# Nanobody design against a Staphylococcus family X DNA polymerase

Target, a Staphylococcus family X DNA polymerase (possibly a single domain): MTKKDVIKLLEQIATYMELKGENTFKISAYRKAAQSLELDERPLDEISDVTELKGIGKGVAEVINDYRETGESQYLQQLQEEVPEGLIPLLKIQGLGSKKIAKLYKELNIVDKASLQVACENGKVSELSGFAKKRNKTY

Starting nanobody binder, numbered sequentially along the chain: DVQLQESGGGLVQAGGSLRLSCAASGSISSAKSMGWWRQAPGKEREFVARITRRGRINLADSVKGRFTISIDSAENTLALQMNRLKPEDTAVYYCFAKQGSTYWGQGTQVTVSS

A model of the two together, with the target as the first chain:
């Protein structure tokens, strides 16, 4: 288990939280924790209590410690149960950020690129606030 | 690839017990994890219990010591034993199986009267 593994976990959690439409303060806490670990020069095994680092509170520390102790994250598993994995590749589409993807999921049940393409072809995406009509066929 | 069907919901008095079952079609043994989420009226869905392929069990804090999750491989079913039920446990309970994608059942109503 390396520090890079923990940083990857925290960033992955933040991404799933964004796609879920989670509270921005909670998302920021995970991103700040990843930054604090990256800036600290010590290897992971020299950091016994991650709450010593600026920006890492008890909630995020519990997630880090669960991962360090078990090699898995219950919180990430929980997020992955809630958020379809097919939404992750949509983040690569230009003009389609996590907030827009979360809206597509909640309002149109878009769960992957295929369902997005169908919704665009049927004109359903242009009916949502925040989406331009020409995007119905460009995704 | 997996169809899930819950059963065993119903009305029970506080302090009572219910056993929920989730029958799976297809590849229950190939799922990475299975479990239960619930949704009370006017609230967001919340995690209840998970069991992994290796038998690791995770329970929500609110149900620890009261709920038990298990798999019956011979019957191809997932079970949730719910003891010492409280009115706060009133919800629709959804079974899930995760196999890359997450598959959900239709839900079963559990109502706990005071």
């Amino acid at each position: 288990m390396t520090k890079k593994d923990v940083i990857k976990l925290l960033e992955q959690i933040a991404t799933y939280m964004e796609l879920k439409g989670e509270n921005t303060f909670k998302i920021s806490a995970y991103r700040k924790a990843a930054q604090s670990l990256e800036l600290d020069e010590r290897p992971l095994d020299e950091i016994s209590d991650v709450t010593e680092l600026k920006g890492i509170g008890k909630g995020v520390a519990e997630v880090i410690n669960d991962y360090r102790e078990t090699g898995e994250s219950q919180y990430l598993q929980q997020l992955q149960e809630e958020v379809p994995e097919g939404l992750i590749p949509l983040l690569k589409i230009q003009g389609l950020g996590s907030k827009k993807i979360a809206k597509l999921y909640k309002e149109l049940n878009i769960v992957d690129k295929a369902s997005l393409q169908v919704a665009c072809e049927n004109g359903k995406v242009s009916e949502l606030s925040g989406f331009a009509k020409k995007r119905n066929k460009t995704y | 690839d997996v169809q899930l069907q819950e059963s065993g919901g119903g009305l029970v008095q506080a302090g009572g017990s219910l056993r929920l079952s989730c029958a799976a079609s297809g590849s229950i043994s190939s799922a990475k994890s299975m479990g239960w989420w619930r949704q009370a009226p006017g609230k967001e869905r919340e995690f209840v219990a998970r069991i992994t392929r290796r038998g690791r069990i995770n329970l929500a804090d609110s149900v620890k010591g009261r709920f038990t999750i298990s798999i019956d491989s011979a019957e191809n079913t997932l079970a949730l034993q719910m003891n010492r039920l409280k009115p706060e446990d009133t919800a629709v309970y959804y079974c899930f199986a995760k196999q890359g994608s997450t598959y959900w059942g239709q839900g079963t109503q559990v109502t706990v009267s005071s």

All structures and binding effects described here are computed predictions, not measurements.

1. Variant R50->T/F96->K has much lower predicted affinity than the parent (the best design so far, here the starting nanobody). In the parent, R50 in CDR2 forms a salt bridge with target E81 and packs against target Q77, while F96 in CDR3 also rests against E81. Threonine lacks arginine's charge and reach, and lysine replaces a flat ring with a flexible chain. The variant has no reliable pose, and either mutation could be responsible.

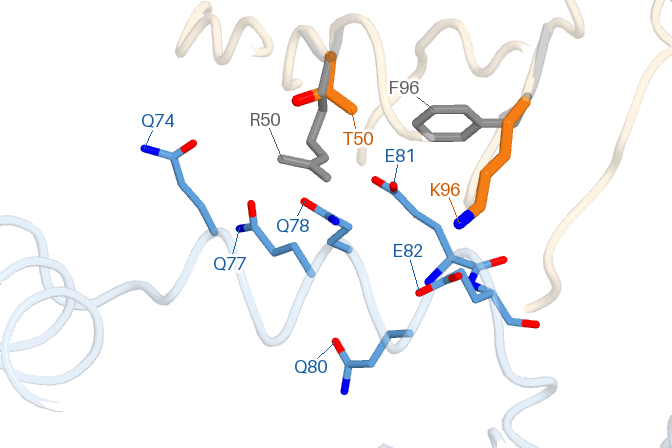
R50->T/F96->K laid onto the parent's pose near target Q77, Q78 and E81, with old side chains gray, new ones orange and target residues blue. Throughout, dashed lines are the polar contacts of just the one model drawn; some don't hold up in repeat predictions, and the text doesn't count them.

2. Once S33->L/F96->I is made, the binder is predicted to grip the target far more loosely than the parent does. Binder S33 in CDR1 only grazes target E81, so leucine may bring unwanted greasy bulk toward that carboxylate. Isoleucine keeps position 96 hydrophobic but lacks the aromatic face. Neither new side chain can be placed with confidence.

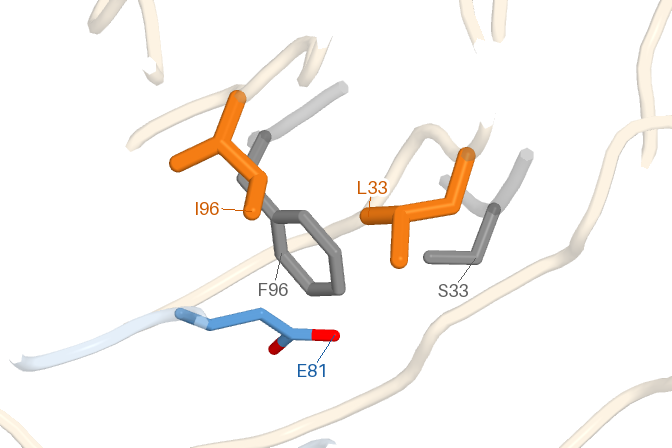
S33->L/F96->I beside target E81.

3. The S33->Y/K98->L variant, set against the parent, is a much weaker predicted binder. It puts a large ring in place of the small serine near target E81 and removes the salt bridge from K98 in CDR3 to target E85. Crowding at binder position 33 is one possibility, but the pose is uncertain and the two effects cannot be separated.

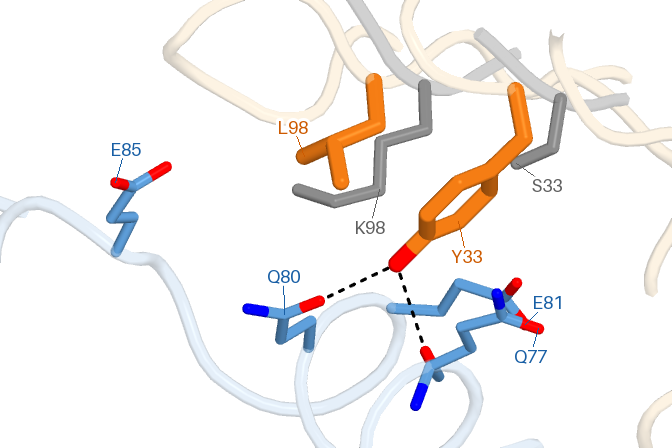
S33->Y/K98->L with target Q77, Q80, E81 and E85.

4. Carrying F96->L/T102->Y, the modelled complex appears far less stable than the parent's. Leucine removes the binder's ring from target E81, and tyrosine greatly enlarges a CDR3 residue that only brushes target Q80 and E81. No dependable binding mode emerges to show which change matters.

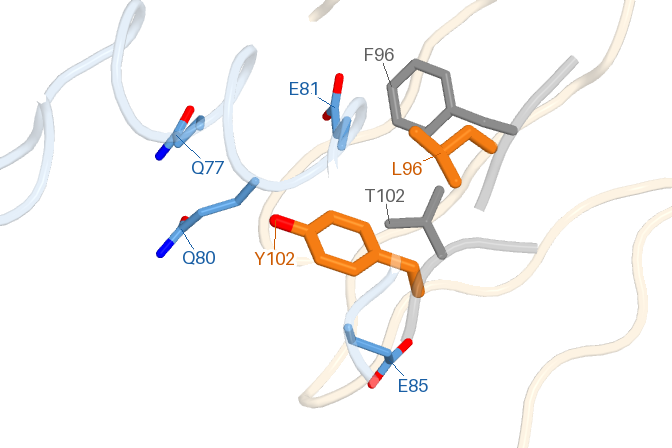
F96->L/T102->Y with target Q77, Q80, E81 and E85.

5. N58->T/T102->K is expected to weaken binding greatly. N58 in CDR2 packs against target Q74 and hydrogen-bonds to it, a pairing of amides that the shorter, branched threonine may not reproduce. Lysine at binder position 102 adds positive charge near an acidic stretch of the target, yet the variant finds no convincing pose.

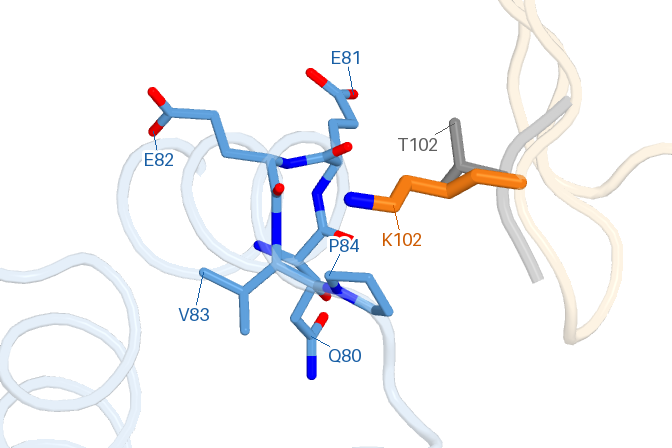
T102->K laid onto the parent's pose near target Q80, E81 and E82.

6. Variant R50->Q/T102->P shows a large drop in predicted affinity from the parent. Glutamine can form hydrogen bonds but cannot replace the binder's salt bridge to target E81. Proline removes a backbone NH and restricts the shape of CDR3. Either could account for the poorly defined complex.

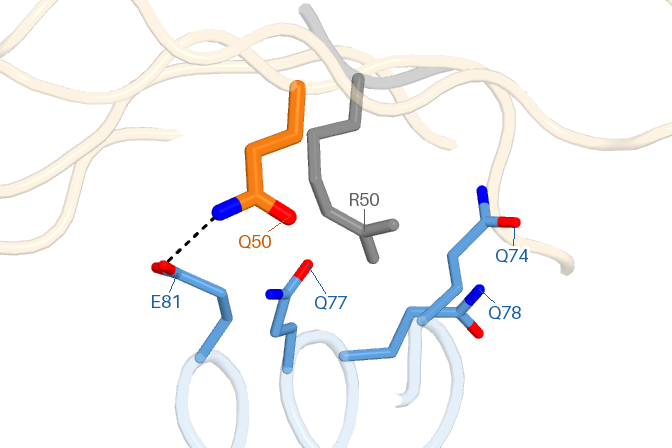
R50->Q with target Q74, Q77, Q78 and E81.

7. With R50->N alone, the binder is predicted to hold the target much more loosely than the parent does. Asparagine is short and neutral, and no trustworthy pose remains. This single mutation shows the importance of the binder's arginine, probably because it both reaches target E81 with a positive charge and lies against target Q77.

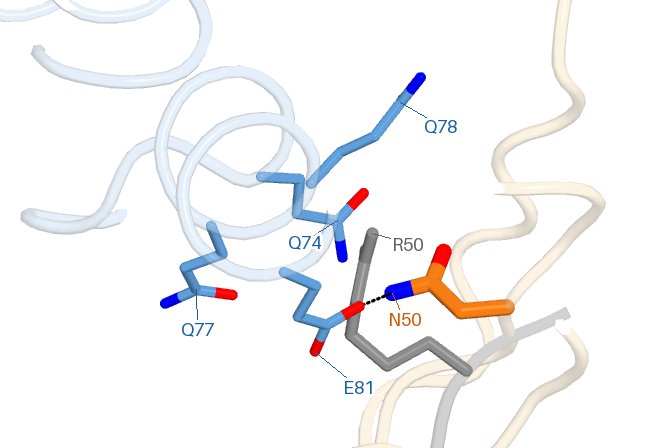
R50->N with target Q74, Q77, Q78 and E81.

8. The K98->Q variant is predicted to be a far weaker binder than the parent. Glutamine keeps a long polar side chain in CDR3 but gives up the salt bridge to target E85. With the pose unresolved, the contacts cannot say whether the loss comes from that missing bridge or from glutamine's own fit.

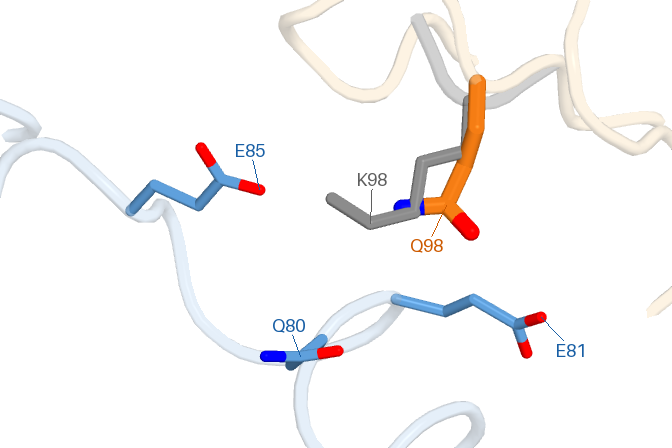
K98->Q laid onto the parent's pose near target Q80, E81 and E85.

9. With R50->T/R56->P, the modelled complex looks much less stable than the parent's. R56 in CDR2 forms salt bridges with target D66 and E72, and both hydrogen-bonds to and packs against target T70. Proline offers none of these polar interactions, and the binder's R50 bridge to target E81 goes too. Removing charge opposite both acidic sites plausibly explains the lack of a settled pose.

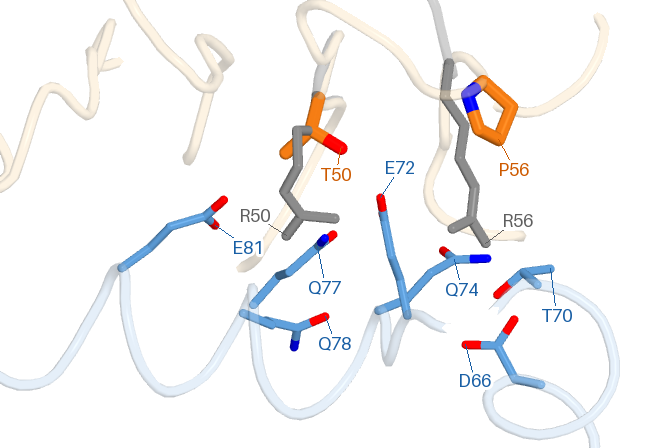
R50->T/R56->P laid onto the parent's pose near target D66, T70, E72, Q77 and E81.

10. R50->S/N58->K is expected to weaken binding sharply. Serine is likely too short to reach target E81, and lysine replaces the binder amide that pairs with target Q74. CDR2 keeps its net charge but loses a credible pose, which suggests that the placement of the charge matters.

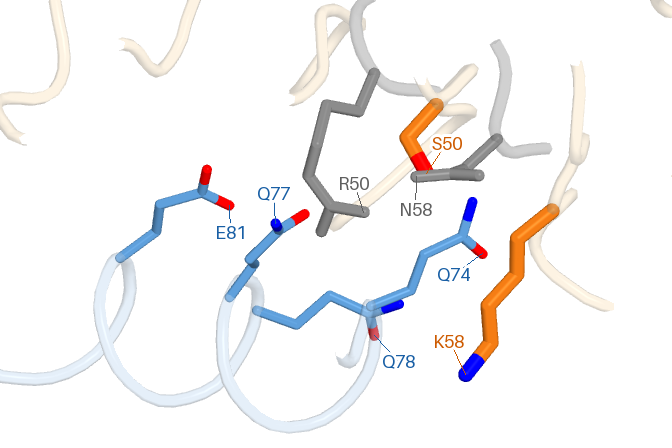
R50->S/N58->K with target Q74, Q77, Q78 and E81.

11. Variant R50->L/N58->Q falls far below the parent in predicted affinity. Leucine could supply some packing against target Q77 but no charge for target E81. Glutamine preserves the binder's amide opposite target Q74 on a longer arm. The docking is uncertain, and since losing R50 may be enough on its own, this says little about binder position 58.

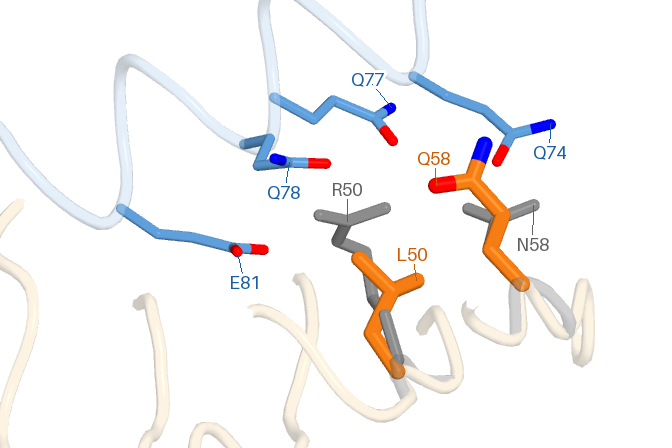
R50->L/N58->Q laid onto the parent's pose near target Q74, Q77, Q78 and E81.

12. Once F96->S is made, the predicted grip on the target is far looser than the parent's. Serine removes the binder ring that lies against target E81, and the complex no longer has a clear arrangement. As a lone mutation, it suggests that the ring's bulk matters, whether for covering the glutamate's side chain or for supporting CDR3.

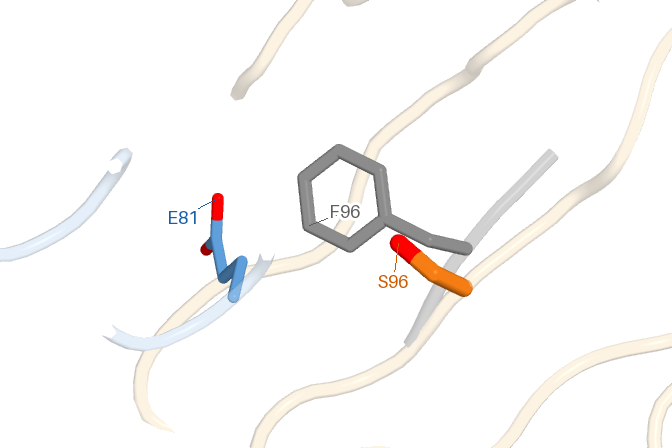
F96->S beside target E81.

13. The R56->G/K98->I variant is a weaker predicted binder than the parent, though the drop is smaller than in the preceding variants. Glycine strips away the binder side chain that contacts target D66, T70 and E72, and isoleucine cannot form a salt bridge with target E85. The pose is again unreliable, so the contacts do not explain the milder loss.

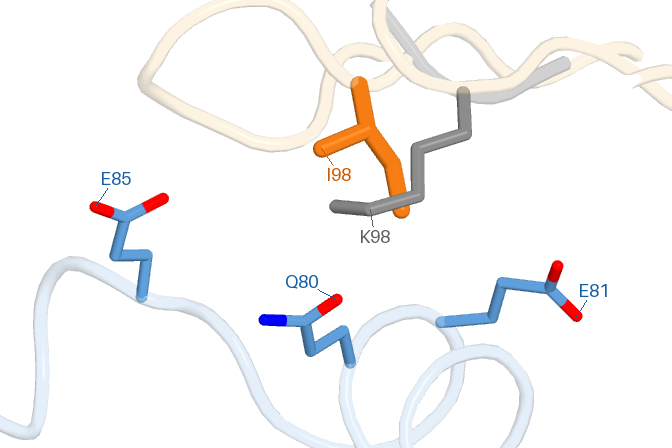
K98->I with target Q80, E81 and E85.

14. Carrying R56->Q/F96->P, the modelled complex appears far less stable than the parent's. Glutamine might still hydrogen-bond to target T70 but has no charge for target D66 and E72. Proline removes the ring next to target E81 and may distort the base of CDR3. No firm pose is available to apportion the loss.

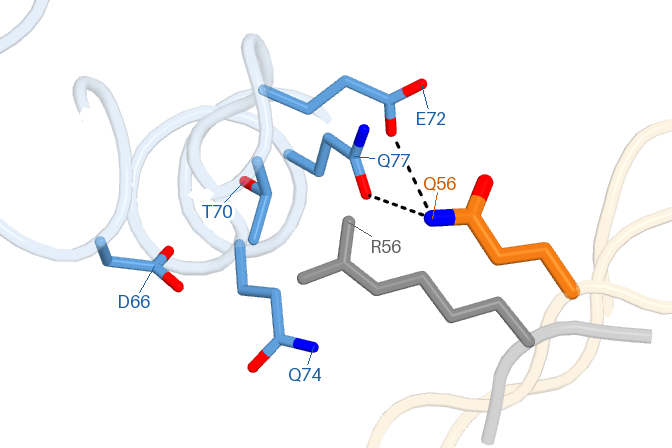
R56->Q with target D66, T70, E72, Q74 and Q77.

15. K98->T is expected to improve binding greatly, and this variant becomes the parent. The salt bridge to target E85 disappears, and the threonine only skims target E81. The gains lie in CDR2, where binder T52 now packs against and hydrogen-bonds to target E72, and binder R54 hydrogen-bonds to the backbone of target T70. Binder F47 loses its packing on target Q78, and binder R56 its bridge to target E72. The E85 bridge is therefore dispensable. Since glutamine at this position fares badly, neutral charge is not enough; threonine's compact shape may let the binder settle differently.

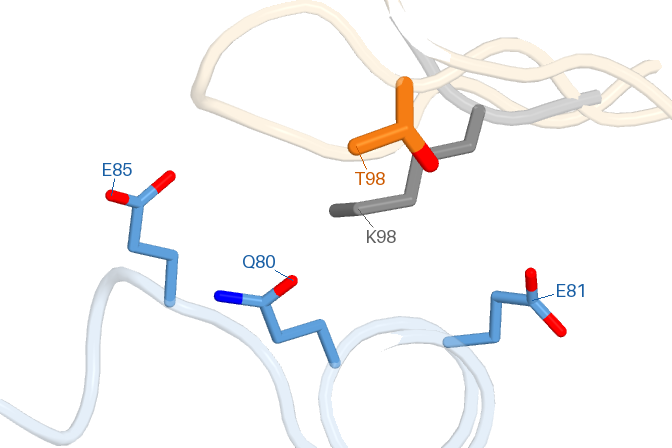
K98->T with target Q80, E81 and E85.

16. Variant T52->F/R54->K has higher predicted affinity than the parent and replaces it. At CDR2 position 52, phenylalanine gives up the hydrogen bond to target E72 but extends the packing from E72 to target Q74 and Q77. Binder K54 still lies against E72, though here it lacks the arginine's hydrogen bond to the target T70 backbone and its packing on target G71. Elsewhere, binder K32 gains a hydrogen bond to target Q80, binder S33 packs against target Q77, and framework R45 hydrogen-bonds to the backbone of target E81. The ring's broader coverage is a plausible source of the gain, but neither mutation is tested alone.

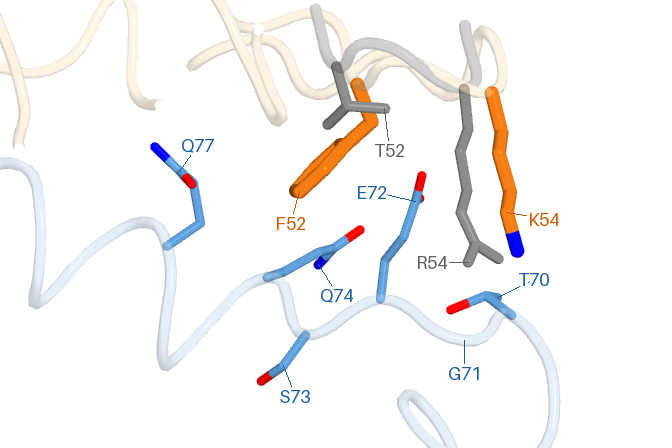
T52->F/R54->K with target T70, G71, E72, Q74 and Q77.

17. Once G100->L is made, the binder is predicted to grip the target about as tightly as the parent does, and the mutation is not kept. The CDR3 glycine only grazes target E85, and leucine makes similarly glancing contact with target Q80 and E85. Binder R50 also stops packing against target Q77. The added bulk seems to find no surface to settle on.

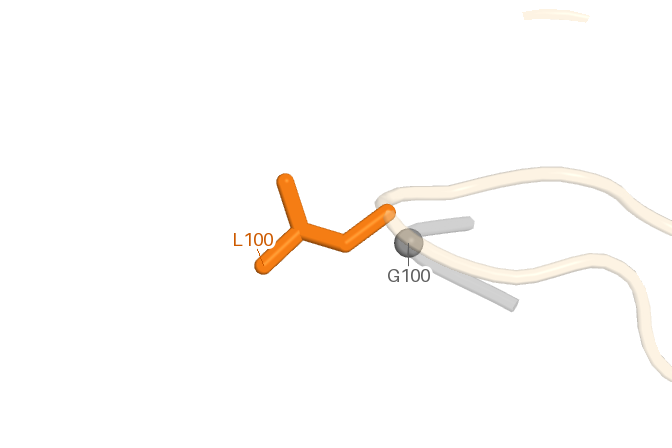
G100->L, with no target residue close enough to be drawn.

18. The Q99->E/S101->L variant, set against the parent, is a stronger predicted binder, and both CDR3 mutations are kept. Binder position 99 has no lasting target contact as either glutamine or glutamate. Binder S101 lies against target E85, whereas L101 packs against target I88, pairing two hydrophobic side chains. Binder R50 loses its packing on target Q77. The contact with I88 is the likelier source of the gain, although an indirect effect of the glutamate cannot be excluded.

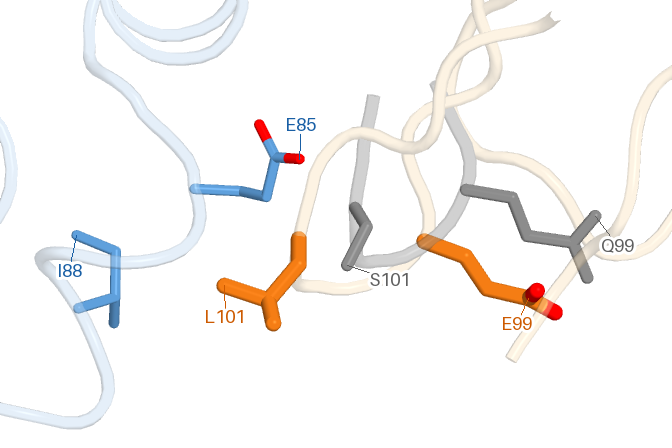
Q99->E/S101->L with target E85 and I88.

The best design carries T52->F/R54->K/K98->T/Q99->E/S101->L. It has a confidently modelled interface and is predicted to bind far better than the starting nanobody.

Final sequence: DVQLQESGGGLVQAGGSLRLSCAASGSISSAKSMGWWRQAPGKEREFVARIFRKGRINLADSVKGRFTISIDSAENTLALQMNRLKPEDTAVYYCFATEGLTYWGQGTQVTVSS

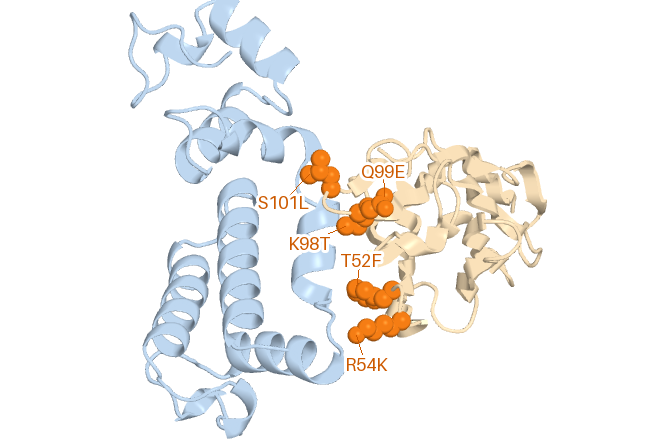
The final complex, with the target pale blue, the binder pale orange and side chains that differ from the start as orange spheres.

The predictions favor a binder that meets this acidic, glutamine-rich surface with well-placed positive charges and aromatic packing. Helical target residue E81 is the center. It takes a salt bridge from binder R50, packing from binder F96, W37 and W104, and hydrogen bonds from W37 and, at its backbone, binder R45. Around the target's T70 to E72 turn, the final model favors long basic side chains: binder R56 bridges target D66 and, once again, E72, while binder K54 packs against E72 and hydrogen-bonds to the T70 backbone.

The target's glutamines suit polar partners and a flat ring. Binder N58 hydrogen-bonds to target Q74, and binder F52 spreads across target E72, Q74 and Q77. In the final model, the small binder T98 also hydrogen-bonds to Q77, and binder K32, G100 and T102 hydrogen-bond to target Q80. At the edge, target I88 suits a hydrophobic side chain such as binder L101.

The predictions argue against replacing binder R50 or F96, or putting glutamine at 98, and show no benefit from leucine at 100 or from keeping the lysine that bridges to target E85. Changes at binder positions 33, 56, 58 and 102 also call for caution, though these appear only in paired mutations and their individual costs are unknown.